# One nanobody on the helices of an SCP2 domain

The target was an SCP2 domain-containing protein from Candidatus Saccharibacteria, and the chain shown may be just one domain of it. SCP2 domains take their name from sterol carrier protein 2, a lipid-binding protein.

Target sequence: MDQSEIKDFLLNFDAAEVRKDEENKLEIFEVNFDKLEKIWQEKMAGDLGDFERETGEKILSKITEGEEPKAIFAIIHDGSKPLKVEMKTGTQLARILREKESVVPSKLMSEREWNLIIGQGQVSAEELRDLLRLSYRLVCE

The binder was a nanobody, a single antibody domain that reaches its target mainly through three loops, CDR1, CDR2 and CDR3.

Starting design: QVQLVESGGGLVQAGGSLRLSCAASGSKIFSDEVGWYRQAPGKQRELVAAIESEVMAAYADSVKGRFTLSRDNAKNTVYLQMNSLKPEDTAVYYCNVDESPHYWGQGTQVTVSS

In silico complex, binder last:
Amino acid sequence: MDQSEIKDFLLNFDAAEVRKDEENKLEIFEVNFDKLEKIWQEKMAGDLGDFERETGEKILSKITEGEEPKAIFAIIHDGSKPLKVEMKTGTQLARILREKESVVPSKLMSEREWNLIIGQGQVSAEELRDLLRLSYRLVCE
Amino acid sequence: QVQLVESGGGLVQAGGSLRLSCAASGSKIFSDEVGWYRQAPGKQRELVAAIESEVMAAYADSVKGRFTLSRDNAKNTVYLQMNSLKPEDTAVYYCNVDESPHYWGQGTQVTVSS
């Protein structure tokens, strides 16, 4: 996957936004909790299966309990070659993933939970998408 | 808090299979991260597999392709399916949720004979 493909993938998540940090050459992907709340309030008013309703309850409860308007769920190192992407996982999963040389602790975020993945390495495009989905879920739920 | 009970261990011949269970009590659901560890006598406890939510599972190289994690949310249980077992898989197996609290149960003994 190239940078454009990953960016498009990330922006398809509900309430996802991107901002640039030009000084550090980063694209920072955040979830906007005000927008996320409106999206899920509308979904919860409609016809949902049990799993989706449980997901919405977790998301809305977290938004109600939190005070942050946004949270970061992914970072792309703008123009990096090979491409470098950062995302959140649990600490146990992170330790296993880092057995791969192309997966290293983040230096920008908490290294216990955040991983930097070096593209064209040991992580497939499909695995990368799954890790990004996980990061979004961890931030939102 | 979450209380975890490991079960499903036993004596099995090399090449055989076992399915371990990690049952959670309390109100926590298995959307959290669960890691499986093993400890052989005189050795340090090692992480062999982790599953996080319904999305992602990963395995240490020593067990990759032989061990498979799964979960049953209705039973609040995570399973470790162990196939093609080898004598070096002999250990007490433990599960742990999110590494917090730092709670270790008694584990379940797995013994693989030649």
């Amino acid at each position: 996957m190239d940078q454009s493909e990953i960016k498009d993938f990330l922006l398809n998540f509900d309430a996802a936004e991107v901002r640039k940090d030009e000084e550090n050459k980063l694209e920072i992907f955040e979830v906007n909790f005000d927008k996320l709340e409106k999206i899920w309030q509308e979904k919860m008013a409609g016809d949902l299966g049990d799993f989706e309703r449980e997901t919405g309850e977790k998301i809305l409860s977290k938004i109600t309990e939190g005070e942050e308007p946004k949270a970061i769920f992914a970072i792309i190192h703008d123009g990096s070659k090979p491409l470098k992407v950062e995302m959140k996982t649990g600490t146990q999963l992170a330790r296993i993933l880092r057995e791969k040389e192309s997966v290293v602790p983040s230096k920008l975020m908490s290294e216990r939970e955040w991983n930097l993945i070096i593209g064209q390495g040991q992580v497939s495009a499909e695995e990368l998408r799954d890790l990004l989905r996980l990061s979004y879920r961890l931030v939102c739920e | 808090q979450v209380q975890l009970v490991e079960s499903g261990g036993g004596l099995v011949q090399a090449g055989g299979s076992l399915r371990l269970s990690c049952a959670a009590s309390g109100s926590k659901i298995f959307s959290d991260e669960v890691g499986w560890y093993r400890q052989a006598p005189g050795k340090q406890r090692e992480l062999v597999a982790a599953i996080e939510s319904e999305v992602m599972a990963a395995y240490a190289d020593s067990v990759k392709g032989r061990f498979t994690l799964s979960r049953d949310n209705a039973k609040n249980t995570v399973y470790l399916q162990m196939n093609s077992l080898k004598p070096e898989d002999t250990a007490v197996y433990y599960c742990n949720v999110d590494e917090s609290p730092h709670y270790w149960g008694q584990g379940t003994q797995v013994t693989v004979s030649s």

Numbering simply ran along each chain, not by an antibody scheme. The site was mostly helical. One helix began near Thr91 and Gln92 and ran on through Leu93, Arg95 and Ile96, with Gly90 in the loop just before it. A second helix offered Asp130, Leu131, Leu134 and Arg137. It was therefore a mixed surface, with greasy leucines set among charged and polar groups.

The structures were computed, and each change in binding reflects how a structure prediction model rated that variant's interface; nothing was measured.

## CDR3 at the start of the first helix

The first design carried E99Y, a swap in the binder's CDR3. It was strongly disfavored by the calculation, so the starting design remained the incumbent. The binder's Glu99 had hydrogen-bonded to the target's Thr91, lain against Gln92 and formed salt bridges with Arg95 and Arg112. Tyr99 kept no steady contact with the target. A likely reason is charge: tyrosine is neutral and cannot form a salt bridge with arginine.

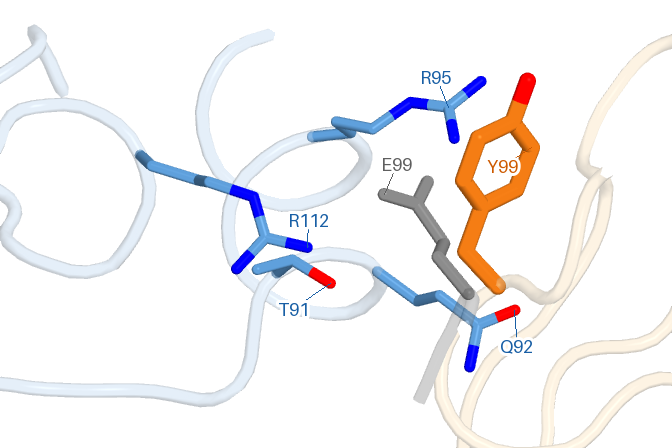
Close-up of E99Y near the target's Thr91, Gln92, Arg95 and Arg112, with the old side chain in gray, the new one in orange and the target's residues in blue. In every panel, a dashed line is a polar contact in that particular model; the text follows the consensus of the predictions, so the two can differ.

## CDR1 and CDR2 across the two helices

Next came S31Y/E33D, two swaps in CDR1. Together they were predicted to be strongly deleterious, and the incumbent stood. Ser31 had only brushed the target's Lys58. Glu33 had done far more: its side chain hydrogen-bonded to the backbone of Thr91, Gln92 and Leu93 and to Gln92 itself, and it packed against Gly90 and Gln92. The model could not place either new residue with confidence. Aspartate keeps the negative charge but is shorter, which may have cost it reach, though this pair could not say which swap did the harm.

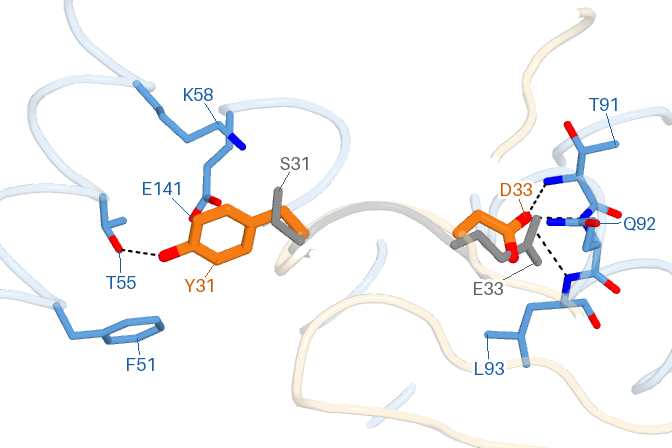
Close-up of E33D and S31Y, with the target's Phe51, Thr55, Lys58, Thr91, Gln92, Leu93 and Glu141.

The design after that paired E33D with S53I, a swap in CDR2. The calculation strongly disfavored it too, and nothing was carried forward. Glu33 started from the same hydrogen bonds as before, while Ser53 made only slight contact with the target's Leu134 and Arg137. Neither replacement settled into a reliable position. The shorter acid at 33 was again a plausible culprit, but isoleucine at 53 had changed as well, so the blame stayed shared.

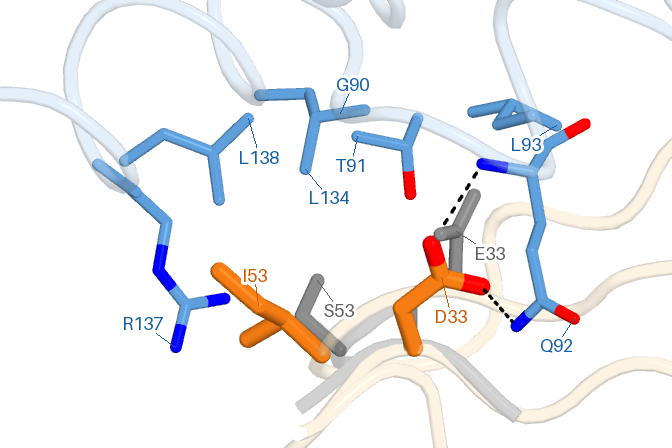
Close-up of E33D and S53I, with the target's Gly90, Thr91, Gln92, Leu93, Leu134, Arg137 and Leu138.

M56F/A57I kept to CDR2. This double swap was predicted to be strongly deleterious, leaving the incumbent unchanged. Met56 had packed on the target's Leu93 and Leu131, and Ala57 had lightly touched Leu93. Neither Phe56 nor Ile57 was modelled in a dependable position. Both swaps added bulk, which may have crowded the loop, but the contacts did not show which one mattered.

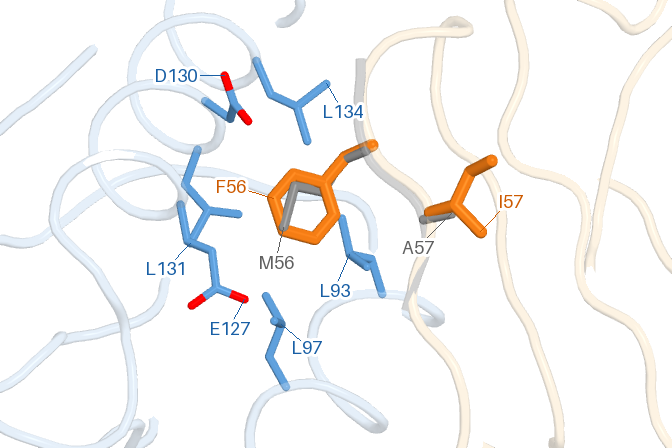
Close-up of M56F and A57I, with the target's Leu93, Leu97, Glu127, Asp130, Leu131 and Leu134.

## CDR3 again, and the base of CDR1

The following design, N96K/D98N, changed two CDR3 residues beside Glu99. The pair was predicted to be neutral, and the incumbent was kept. Asn96 and Asp98 had each made only marginal contact with the target's Gln92. In the variant, the backbone of Lys96 hydrogen-bonded to Gln92, and Asn98 hydrogen-bonded to Thr91. Meanwhile the binder's Glu99 lost its packing on Gln92 and its salt bridge with Arg95. New polar contacts may have offset the lost ones.

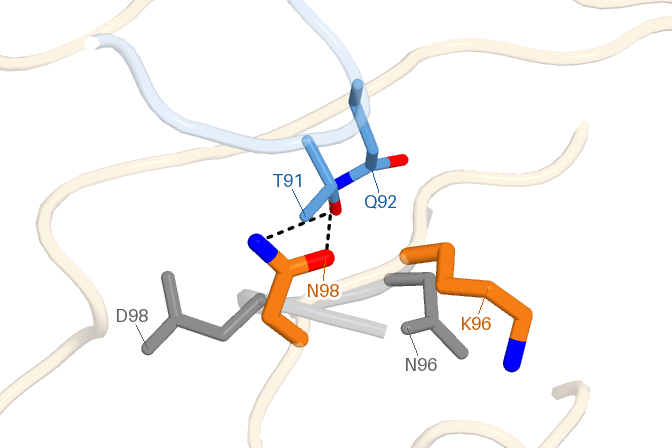
Close-up of D98N and N96K, with the target's Thr91 and Gln92.

G35P sat at the base of CDR1. The swap was strongly disfavored by the calculation and was dropped. Gly35 had just grazed the target's Gln92; Pro35 packed on it. That gain came with losses nearby, all in the binder's grip on the target: Glu33 no longer hydrogen-bonded to Gln92, Tyr37 no longer packed there, and Glu99 lost its hydrogen bond to Thr91. Proline is larger than glycine, and the extra size probably disturbed these neighbors.

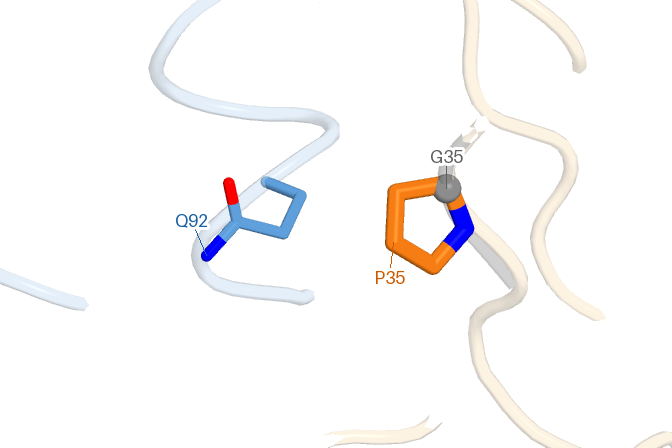
Close-up of G35P, with the target's Gln92.

E33F/D98S then joined CDR1 to CDR3. It was predicted to be strongly deleterious, and the incumbent held. Glu33 brought the same set of hydrogen bonds described earlier, and Asp98 its light touch on Gln92. Neither Phe33 nor Ser98 was given a trustworthy position. Phenylalanine's side chain is nonpolar and cannot replace glutamate's hydrogen bonds, a probable part of the problem, although the serine swap was never separated from it.

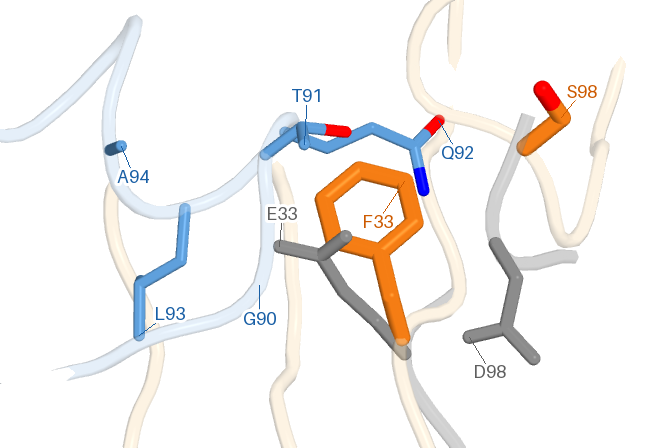
Close-up of E33F and D98S, with the variant laid onto the earlier design's pose and the target's Gly90, Thr91, Gln92, Leu93 and Ala94 drawn.

## CDR2 over the second helix

S53K/Y59F returned to CDR2. The pair was favored by the calculation, and both swaps were carried forward into a new incumbent. Ser53 had barely met the target, whereas Lys53 packed on Leu134 and Arg137 and formed a salt bridge with the target's Glu141. It also sat near the like charge of Arg137, an apparent cost. Residue 59 kept the same faint contact with Ile96 and the target's Glu99. Lysine's new charge pairing offers the likelier explanation, but the two swaps came together.

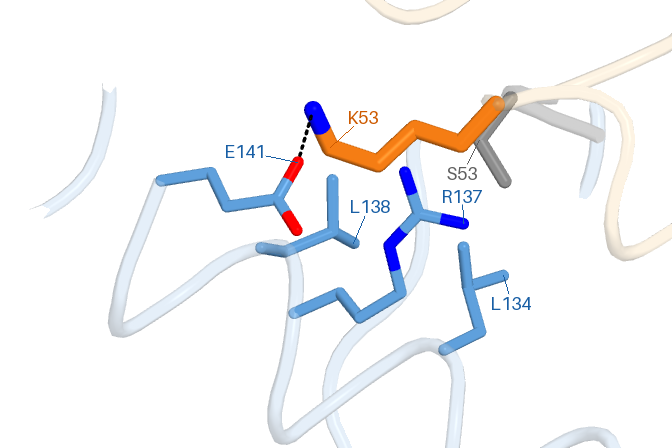
Close-up of S53K, with the target's Leu134, Arg137, Leu138 and Glu141.

On that incumbent, K53I was tried alone. It was predicted to be strongly deleterious, so Lys53 stayed. Isoleucine still packed on Leu134 and Arg137, and even reached Leu138, but the salt bridge with the target's Glu141 was gone. Greasy contact evidently did not make up for the lost charge pairing.

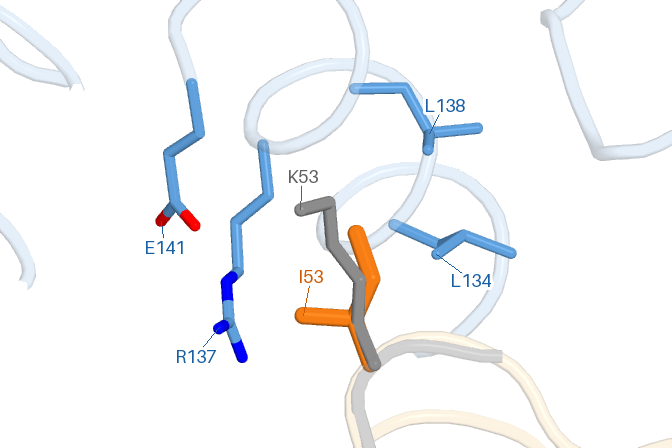
Close-up of K53I, with the target's Leu134, Arg137, Leu138 and Glu141.

M56F was next, this time without a partner. The calculation rated it neutral, and the incumbent kept Met56. Both side chains packed on the same four target residues: Leu93, Asp130, Leu131 and Leu134. Both are large and nonpolar, which fits the even result. It also suggested that M56F alone was not the trouble in the earlier pair with A57I, though the incumbent had since changed.

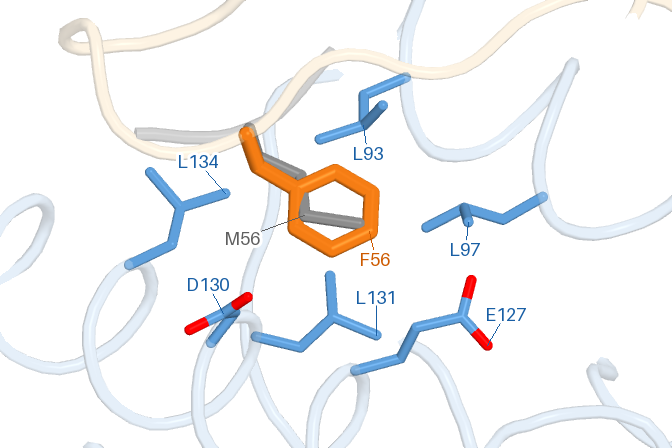
Close-up of M56F, with the target's Leu93, Leu97, Glu127, Asp130, Leu131 and Leu134.

V55I changed the residue next door. This swap was predicted to be beneficial, and Ile55 joined Lys53 and Phe59 in the incumbent. Val55 had touched the target's Asp130 and Arg137 only lightly; Ile55 packed on Asp130, Arg133, Leu134 and Arg137. Met56 gave up its contact with Leu134 in exchange. Isoleucine is slightly larger than valine, and that extra size probably filled out the contact.

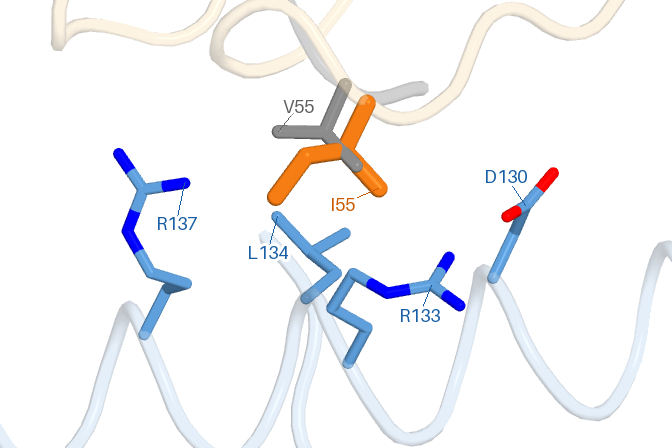
Close-up of V55I, with the target's Asp130, Arg133, Leu134 and Arg137.

## CDR1 and CDR2 on the updated incumbent

E33D was now made by itself. It was strongly disfavored by the calculation, and Glu33 was retained. Asp33 did find a position, hydrogen-bonding to Thr91 and Gln92 and packing on Gln92, but it lost contact with Gly90 and Leu93. Elsewhere, the binder's Glu52 lost its hydrogen bond to the backbone of Gly90, and Ile55 its packing on Asp130. With charge unchanged, the shorter side chain is the natural suspect.

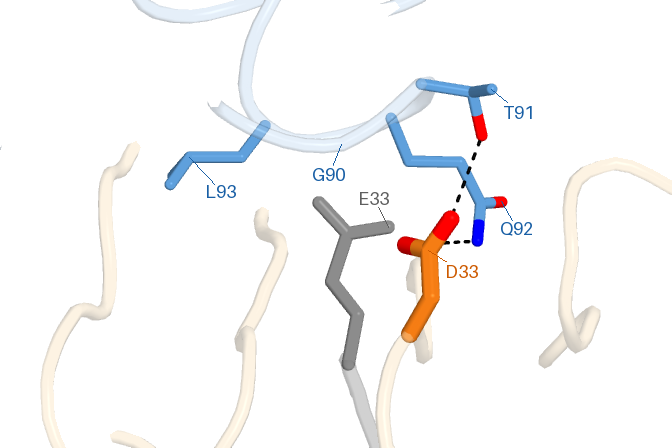
Close-up of E33D, with the target's Gly90, Thr91, Gln92 and Leu93.

S31Y was likewise tested alone. The outcome was predicted to be neutral, and Ser31 remained. Serine had barely reached the target's Lys58, while Tyr31 packed on the target's Phe51 and Glu54. The larger aromatic ring gained contact without a predicted benefit, and the contacts did not explain why.

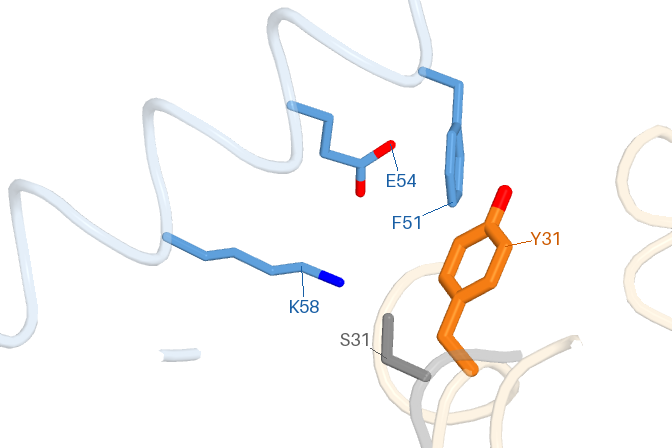
Close-up of S31Y, with the target's Phe51, Glu54 and Lys58.

M56F was then repeated beside Ile55. Again it was predicted to be neutral, and methionine stayed. Met56 packed on Leu93 and Leu131; Phe56 covered those and added the target's Leu97, Glu127 and Asp130. One large nonpolar side chain seemed to serve about as well as another, despite the wider contact.

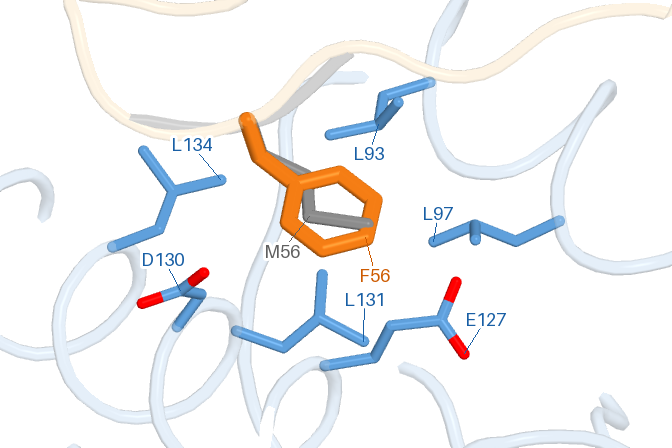
Close-up of M56F, with the target's Leu93, Leu97, Glu127, Asp130, Leu131 and Leu134.

K53I was also repeated on this incumbent. The calculation strongly disfavored it once more, and Lys53 was kept. Lysine had packed on Leu134, Arg137 and Leu138 and paired with the target's Glu141. Isoleucine held on to Leu134 and Arg137 only. The missing salt bridge again offered the simplest explanation.

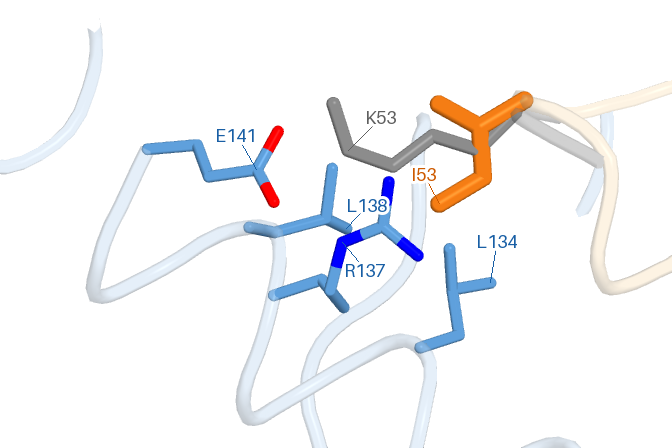
Close-up of K53I, with the target's Leu134, Arg137, Leu138 and Glu141.

The best design overall was therefore the one that reached Ile55 while carrying Lys53 and Phe59. It was rated far better than the starting design, with a confidently modelled interface.

Final design: QVQLVESGGGLVQAGGSLRLSCAASGSKIFSDEVGWYRQAPGKQRELVAAIEKEIMAAFADSVKGRFTLSRDNAKNTVYLQMNSLKPEDTAVYYCNVDESPHYWGQGTQVTVSS

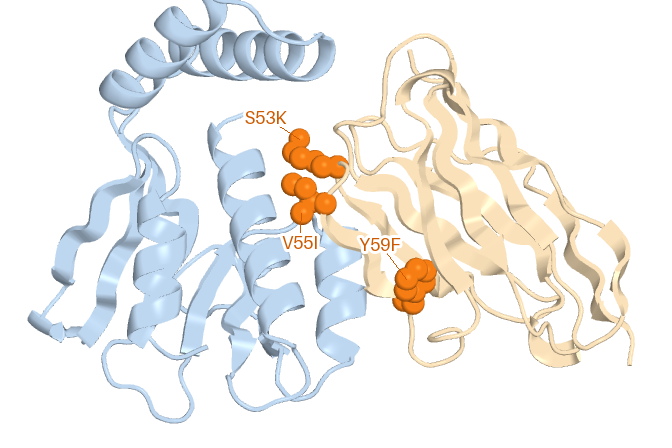
The whole final complex, with the target in pale blue, the binder in pale orange and the side chains that differ from the start shown as orange spheres.

## What this target wants from a binder

The predictions favored a long acidic side chain at position 33, able to hydrogen-bond along Thr91, Gln92 and Leu93. Aspartate was too costly even alone, and phenylalanine fared badly in a pair. Position 35 favored glycine over proline.

In CDR2, position 53 favored a positive charge facing the target's Glu141. Isoleucine lost out there twice, although the gain from serine to lysine arrived together with Y59F, whose own effect remained unknown. Position 55 favored isoleucine over valine against the second helix, and position 56 accepted either methionine or phenylalanine. Bulk at 57 looked risky, but was tested only in a pair.

In CDR3, glutamate at 99 was favored over tyrosine. Its exact contacts seemed less fixed, since in the final model Asp98 was the residue touching Thr91 and Gln92. Position 31 tolerated tyrosine without gaining from it.

Overall, the predictions favored matching the polar start of the first helix with a long acid, meeting Glu141 with a positive charge and saving greasy side chains for the leucine-rich stretch between them. They warned against shortening the acid at 33 or trading charge for grease at 53, and they showed that more contact did not always mean a better predicted interface.